Designing a minibinder against a Mor domain protein

The target is a Mor transcription activator domain-containing protein from Gammaproteobacteria.

Target sequence: MSYKESAAHNDFFYGLDIKKLPDQFQELIDIMGLEDAYIFSKLFGGQCKYIPKSPKCFCLDINGDSVARLCQEFGGLSIDVPHAKNIDRQLRNREIINLLDRGKSRTEVAKIYNLGVRQVANIKKTVYK

Starting binder: QPEELFSKLSRRKRRQFFAYVLFKLSQAEEAIEEGGYENEGAVEKLLKFVIKQIEEYLEKLAQ

Predicted complex (target, then binder):
């Protein structure tokens, strides 16, 4: 049983396909949980970040247990923090589908997300294969 | 009204709201970086739409 079930109780992340994420991000989720890994990645993704031995040095509004586990795993080291673009893409596509289902035209949605109209149509087609 | 709604959220929902805001800001940043917003007020219109989506999400969480 994976972190996927415990993370799925989070409404914002419900239905996210964790298996499609890069392995490095899946490792971060295993350490911090999905929500805190996402927030950490949004703040520091793409950076080489020093991880202190003491969680008090982070001063982020992230669950203290998640920060403690991160510090236990990597304390005293610098890590390359993975970006969250793969998660953002899945969430964006879900939003696009919801807007289309509510009656927005493909052209309106394409303009909002700065995508091609064909790309918006393709996103709708791939939701359930 | 946004401050009232936010103050009523549980800590878990406040963190979910924060995660959603980070997501929407990243989406807006990518859209602007891709270009096509050369006319006056085009970026302002995008940001107004993003702000509206964030407000709607806050209302949803506060239900």
């Amino acid at each position: 049983m994976s972190y996927k079930e415990s993370a799925a109780h989070n409404d914002f992340f419900y239905g996210l396909d964790i298996k499609k994420l890069p392995d490095q991000f899946q490792e971060l989720i295993d350490i911090m949980g999905l929500e805190d890994a996402y927030i950490f990645s949004k703040l520091f993704g793409g950076q080489c970040k020093y991880i202190p031995k003491s969680p008090k040095c982070f001063c982020l509004d992230i669950n203290g247990d998640s920060v403690a586990r991160l510090c236990q795993e990597f304390g005293g080291l610098s890590i390359d923090v993975p970006h969250a673009k793969n998660i953002d893409r899945q969430l964006r596509n879900r939003e696009i589908i919801n807007l289309l289902d509510r009656g927005k035209s493909r052209t309106e949605v394409a303009k909002i997300y700065n995508l091609g109209v064909r790309q918006v149509a393709n996103i709708k087609k791939t939701v359930y294969k | 009204q946004p401050e009232e709604l936010f103050s009523k959220l549980s800590r878990r929902k406040r963190r979910q709201f924060f995660a959603y805001v980070l997501f929407k800001l990243s989406q807006a940043e990518e859209a602007i970086e891709e270009g096509g917003y050369e006319n006056e007020g085009a970026v302002e219109k995008l940001l107004k739409f993003v702000i509206k989506q964030i407000e709607e999400y806050l209302e949803k969480l506060a239900q």

Every structure here is computed rather than measured, as is every verdict on whether a replacement helps, harms or preserves binding.

1. The starting binder is the first template, the design on which replacements are made and judged. What happens on changing its Gln16 to Glu, in helix 2? Result: the design ranks about the same, and the template stays. Both residues make a backbone hydrogen bond to target Glu35. Glu also lies against target Asn10 and Phe12 and bonds to the latter's backbone, while binder Tyr37 loses its contacts.

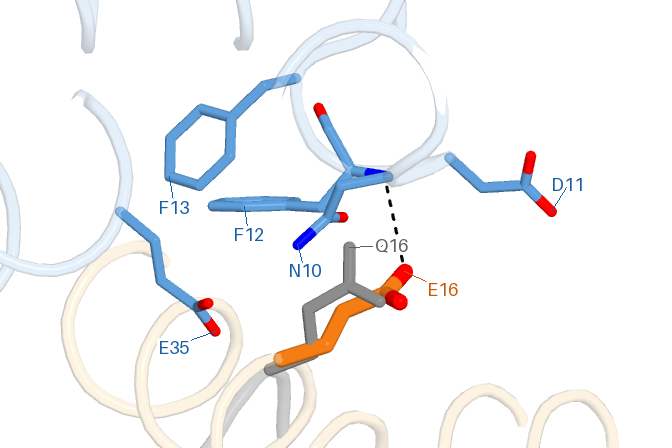
Gln16 to Glu, with the old side chain gray, the new one orange, and target residues including Asn10, Phe12 and Glu35 blue. These views use one predicted model apiece and draw its polar contacts as dashes; some don't hold up in repeat predictions, and the text doesn't count them.

2. What does Ala19 to Phe, further along helix 2, do? Result: predicted binding is essentially unchanged, so Ala remains. Ala sits in a hydrophobic patch formed by target Phe12, Phe13, Tyr38 and Ile39. The ring keeps these partners and reaches target Glu35, so extra bulk alone seems insufficient here.

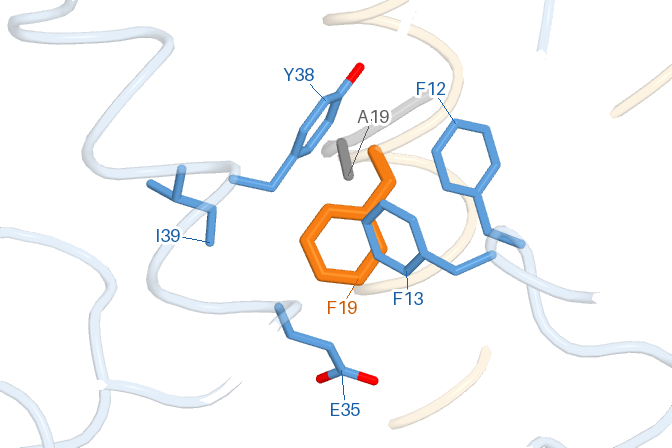
Ala19 to Phe among target Phe12, Phe13, Tyr38 and Ile39.

3. How does Ala19 to Leu fare, together with Glu38 to Arg in the loop after helix 2? Result: the pair is predicted to bind better and becomes the template. Leu meets the same target residues as Phe did, and its branched, flexible shape may fit them better. Binder Arg12 gains a salt bridge to target Glu35, although the loop lets go of target Lys111 and Asn114. Binder position 38 has no lasting contact before or after, making Leu the likelier cause, but the trial does not separate them.

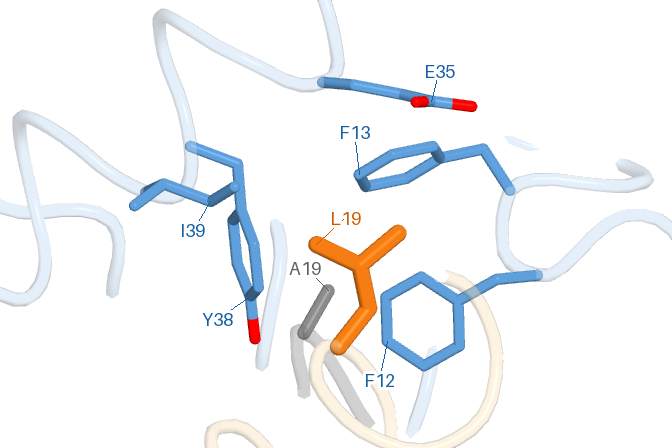
Ala19 to Leu among target Phe12, Phe13, Tyr38 and Ile39.

4. What follows from Tyr20 to Lys with Phe23 to Trp, both in helix 2? Result: the design is far less likely to bind, by the model, and is dropped. In the template, Tyr20 touches target Phe12 and hydrogen-bonds to Glu95, while Phe23 nestles among target Phe12, Asp88, Leu91, Arg92 and Glu95. The variant cannot be placed reliably on the target, so disruption of this aromatic cluster is only an inference.

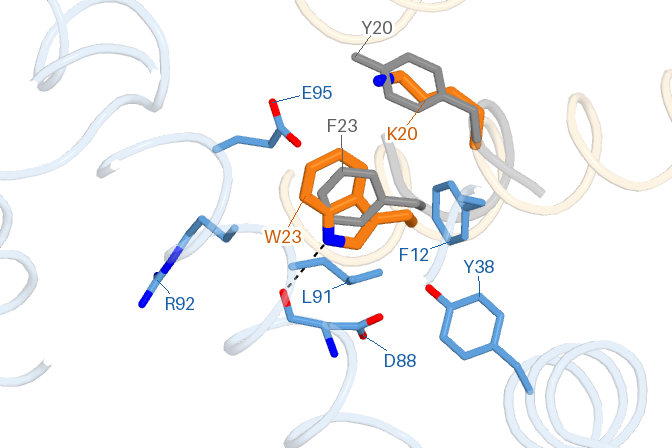
Tyr20 to Lys and Phe23 to Trp, with target Phe12, Leu91 and Glu95.

5. Does Ser26 to Thr, in helix 2, matter? Result: it ranks level with the template, which keeps Ser. Either hydroxyl hydrogen-bonds to target Lys42. Thr, with its added methyl, also rests against that lysine, to no evident benefit.

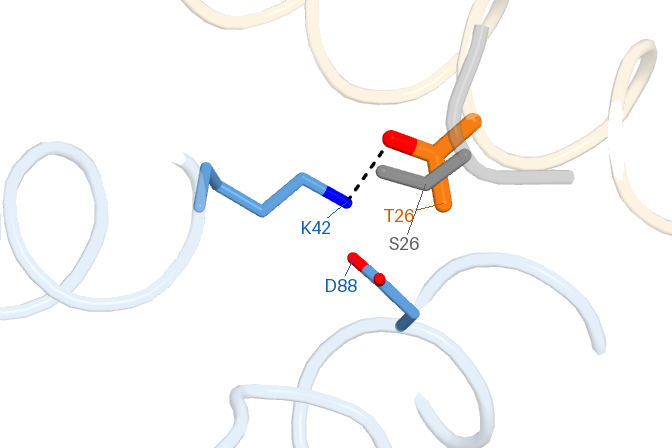
Ser26 to Thr beside target Lys42 and Asp88.

6. What about Leu19 to Arg, combined with Phe49 to Tyr in helix 3? Result: this is expected to be a much weaker binder, and neither replacement is kept. Arg forms a salt bridge with target Glu35, but binder Arg12 loses its own, and positions 19 and 18 both lose touch with target Ile39. Tyr49 retains target Ile112 and adds Tyr113. A charge in the hydrophobic patch is a plausible cause, though Tyr may contribute.

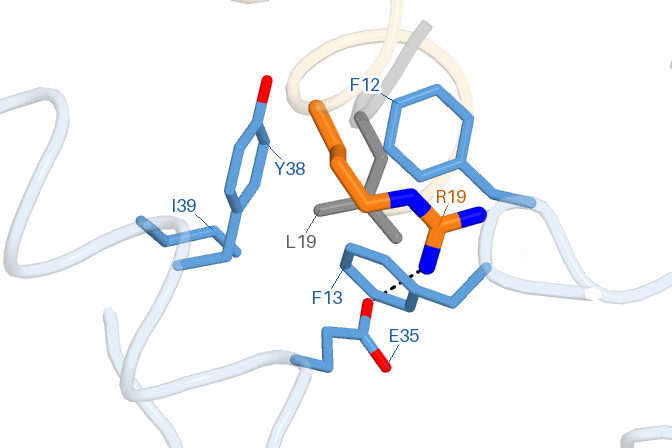
Leu19 to Arg with target Phe12, Glu35 and Ile39.

7. How does the design respond to Leu22 to Met, in helix 2? Result: it is predicted to bind about as well, and Leu stays. Both side chains lean on target Lys42, whose long hydrocarbon stem appears to accept either nonpolar partner.

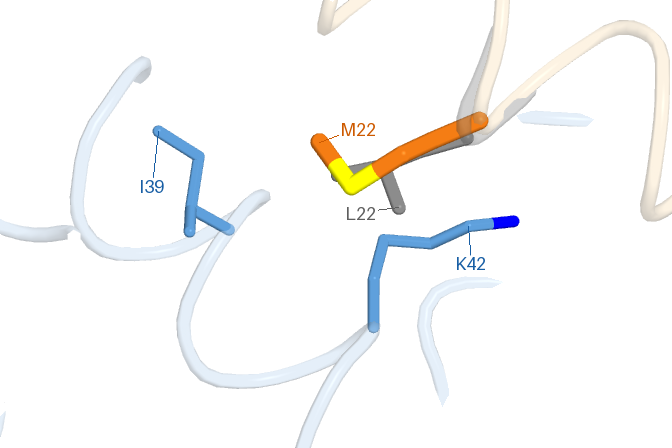
Leu22 to Met beside target Ile39 and Lys42.

8. What is the effect of Phe23 to His? Result: the design ranks worse, so Phe is retained. His hydrogen-bonds to target Asp88 and Glu95 but gives up Arg92, and binder Gln27 replaces Tyr20 as a partner of Glu95. The site seems to value a nonpolar ring against target Phe12 and Leu91 above new polar bonds, which come at the cost of shedding water.

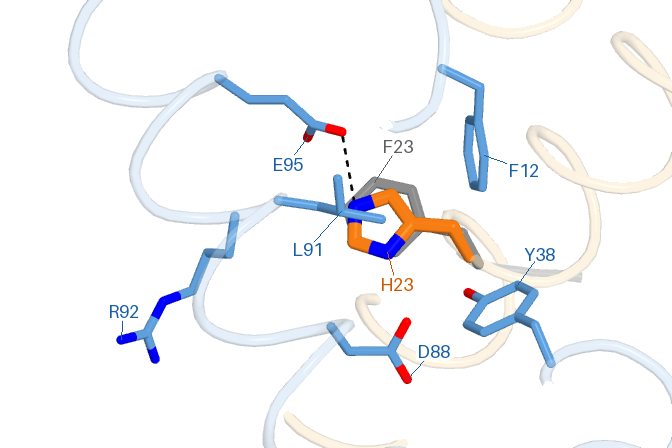
Phe23 to His among target Phe12, Asp88, Leu91 and Glu95.

9. Where do Gln16 to Phe and Tyr20 to Trp lead? Result: the variant is predicted to bind more weakly and is set aside. In the template, Gln16 touches target Asp11 and bonds to the backbone of Phe12, whereas Phe only grazes target Glu35. Trp20 stays against target Phe12 without Tyr's bond to Glu95. Both replacements give up polar contacts for bulk that finds little new to touch, and either could be responsible.

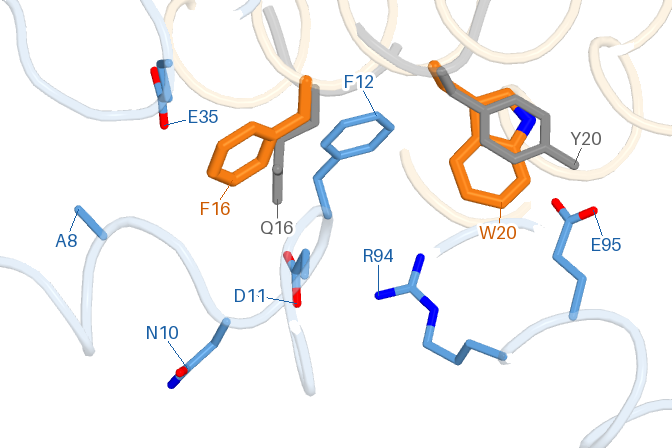
Gln16 to Phe and Tyr20 to Trp near target Asp11, Phe12, Glu35 and Glu95.

10. What comes of Gly36 to Tyr, in the loop? Result: the ranking hardly moves, and Gly stays. Gly has no persistent target contact, while the ring reaches target Asn114. Binder Gln16 meanwhile loses its bond to the backbone of target Phe12, perhaps offsetting the gain.

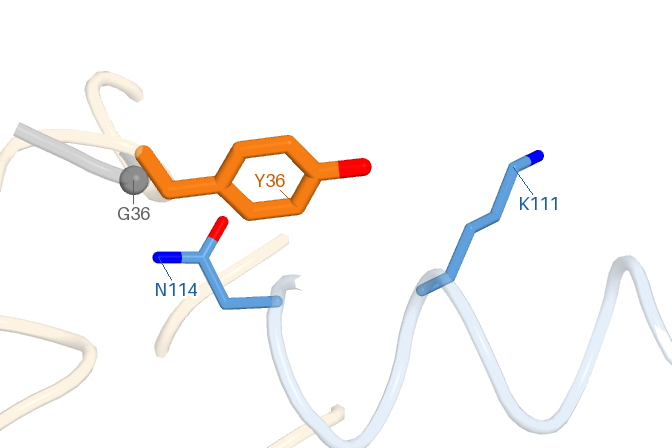
Gly36 to Tyr near target Lys111 and Asn114.

11. What if Phe23 to His is paired with Gly36 to Asn? Result: the pair is predicted to bind worse, leaving the template unchanged. His again bonds to target Asp88 and Glu95 and loses Arg92, while Asn merely brushes target Asn114. Since His alone also ranks worse, it probably explains the decline.

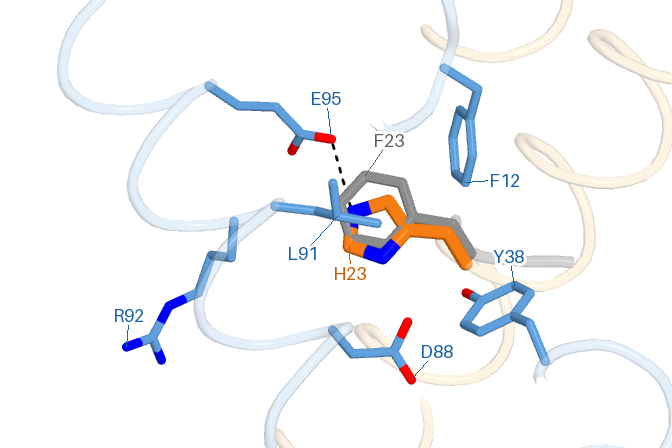
Phe23 to His with target Asp88, Arg92 and Glu95.

12. How do Leu19 to Tyr and, in helix 3, Gln53 to Thr perform? Result: the design ranks far worse and is discarded. Tyr hydrogen-bonds to target Glu35 but loses Tyr38, and binder Arg12 and Gln16 lose their bonds nearby. The shorter Thr lacks Gln's hydrogen bond to target Tyr113. A long ring with a polar tip may suit the hydrophobic patch poorly, but the two effects are not separated.

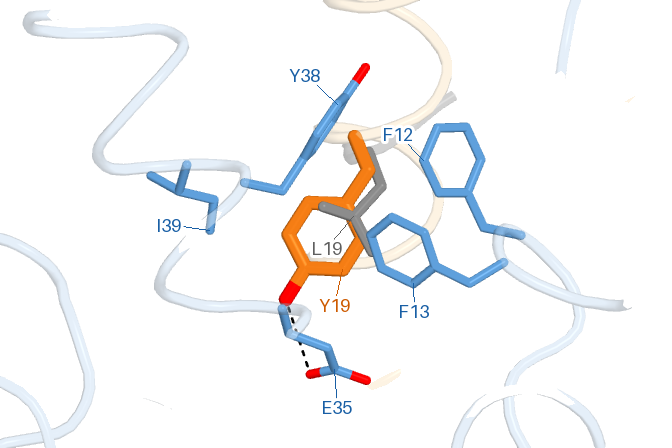
Leu19 to Tyr among target Phe12, Glu35, Tyr38 and Ile39.

13. What do Gly36 to Gln and Phe49 to Arg do together? Result: by the model, binding is about as likely as before, and the template stands. Gln finds no regular partner. Arg preserves Phe's contact with target Ile112, presumably through its aliphatic stem, and bonds to that residue's backbone. The bond from binder Gln53 to target Tyr113 disappears, suggesting it is dispensable.

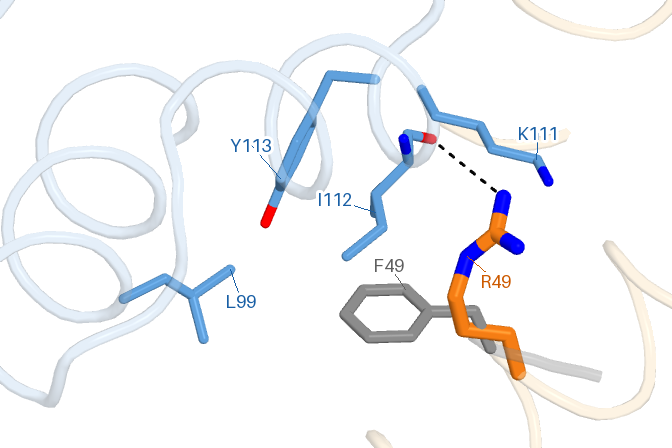
Phe49 to Arg near target Ile112 and Tyr113.

14. What happens with Arg15 to Tyr and Ala31 to Lys, toward opposite ends of helix 2? Result: a weaker binder is expected, so both are dropped. Arg15 forms salt bridges with target Glu35 and Asp36 and bonds to the backbone of Asp61, while Tyr simply rests on Glu35. Ala31 only skims target Asn114, whereas Lys reaches target Tyr113 and the backbone of Ile112, as binder Gln27 and Gln53 lose hold of Tyr113. Lost charge pairing is a likely cost, though Lys may share the blame.

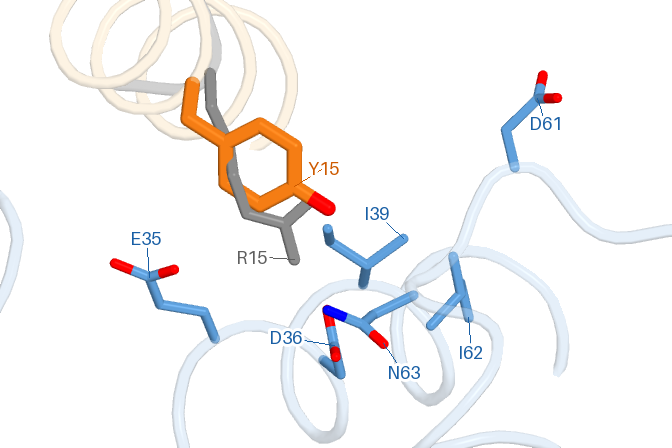
Arg15 to Tyr facing target Glu35, Asp36 and Asp61.

15. How does Phe23 to Trp fare alongside Gly36 to Gln? Result: it ranks worse than the template and is not kept. Trp touches the same target residues as Phe, and Gln gains a hydrogen bond to target Asn114, so their own contacts do not explain the decline. Elsewhere, binder Tyr20 loses target Glu95, and Gln27 and Gln53 lose target Tyr113. The larger ring may be nudging its neighbours out of place.

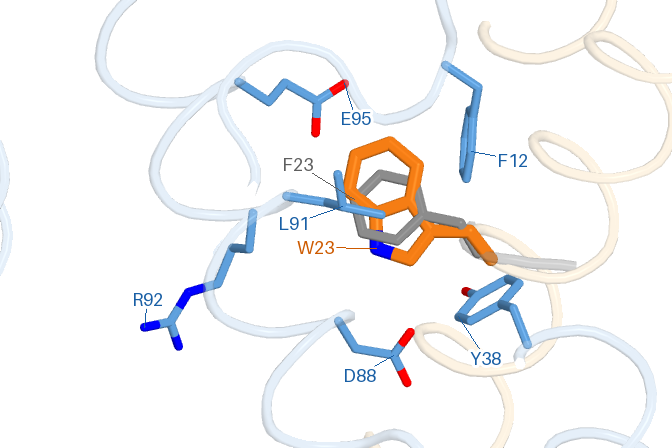
Phe23 to Trp among target Phe12, Leu91, Arg92 and Glu95.

16. Does Phe18 to Arg, in helix 2, make a difference? Result: predicted binding holds steady, and Phe remains. Phe lies against target Ile39 and Asp61. Arg leaves Ile39 and forms a salt bridge with Asp61, apparently an even trade of nonpolar contact for charge pairing.

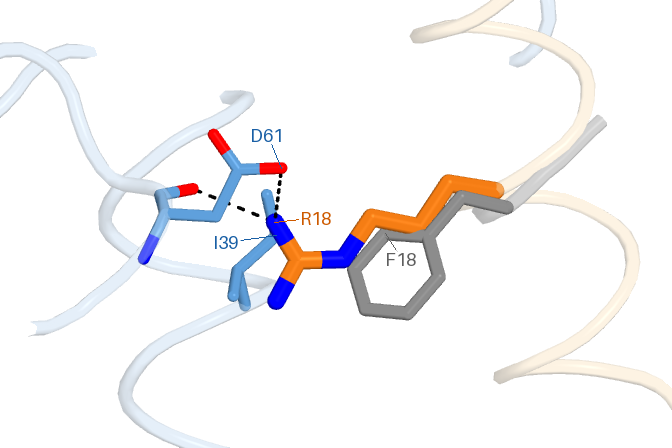
Phe18 to Arg beside target Ile39 and Asp61.

17. What does Ala31 to Leu do? Result: the design is predicted to bind more tightly and becomes the template. Where Ala scarcely reaches target Asn114, Leu settles against Tyr113 and Asn114, and its backbone bonds to the latter. Binder Gln27, Glu34 and Tyr37 gain hydrogen bonds to target Glu95, Asn114 and the backbone of Ile112, respectively. Binder Tyr20 and Gln53 lose their hydrogen bonds, and Phe23 leaves target Arg92. The added nonpolar bulk probably seats this end of the helix well enough to outweigh those losses.

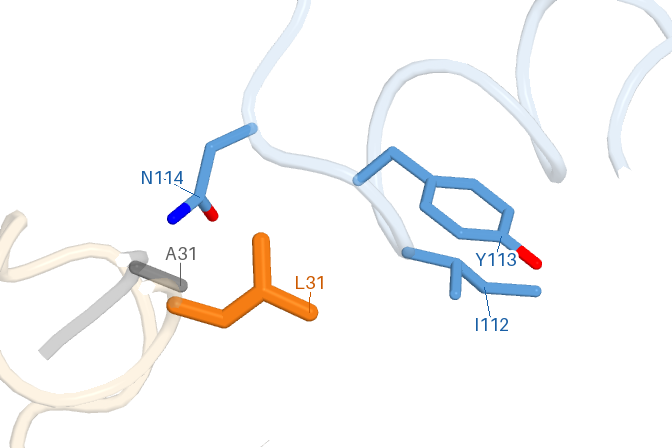
Ala31 to Leu against target Ile112, Tyr113 and Asn114.

The best design carries Ala19 to Leu, Ala31 to Leu and Glu38 to Arg. It ranks far better than the start, and its interface is predicted with confidence.

Final binder: QPEELFSKLSRRKRRQFFLYVLFKLSQAEELIEEGGYRNEGAVEKLLKFVIKQIEEYLEKLAQ

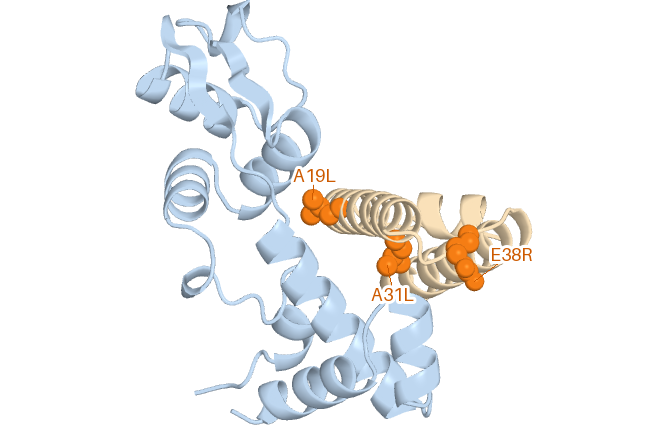
The final complex, with the target pale blue, the binder pale orange and the side chains that differ from the start as orange spheres.

The predictions favor a binder whose helix 2 presents nonpolar side chains of well-matched size. These are Leu19 against target Phe12 and Ile39, Phe23 against target Phe12 and Leu91, and Leu31 against target Tyr113 and Asn114, with binder Tyr20 also covering Phe12. Around this core they favor complementary polar groups: Arg15 for target Glu35 and Asp36, Lys24 and Gln27 for target Glu95, and a small hydroxyl side chain at position 26 for target Lys42. Beyond helix 2, binder Tyr37 and Phe49 cover target Ile112, and Glu56 pairs with target Arg102.

Binder positions 18, 22, 26, 36 and 49 each accept an alternative with little predicted change. The predictions argue against His at 23 and, on the evidence of paired replacements only, against Trp at 23, Arg or Tyr at 19, losing the charge at 15, and replacing Tyr20 with Lys or Trp. In the hydrophobic core, they favor a snug nonpolar fit over an extra hydrogen bond or salt bridge.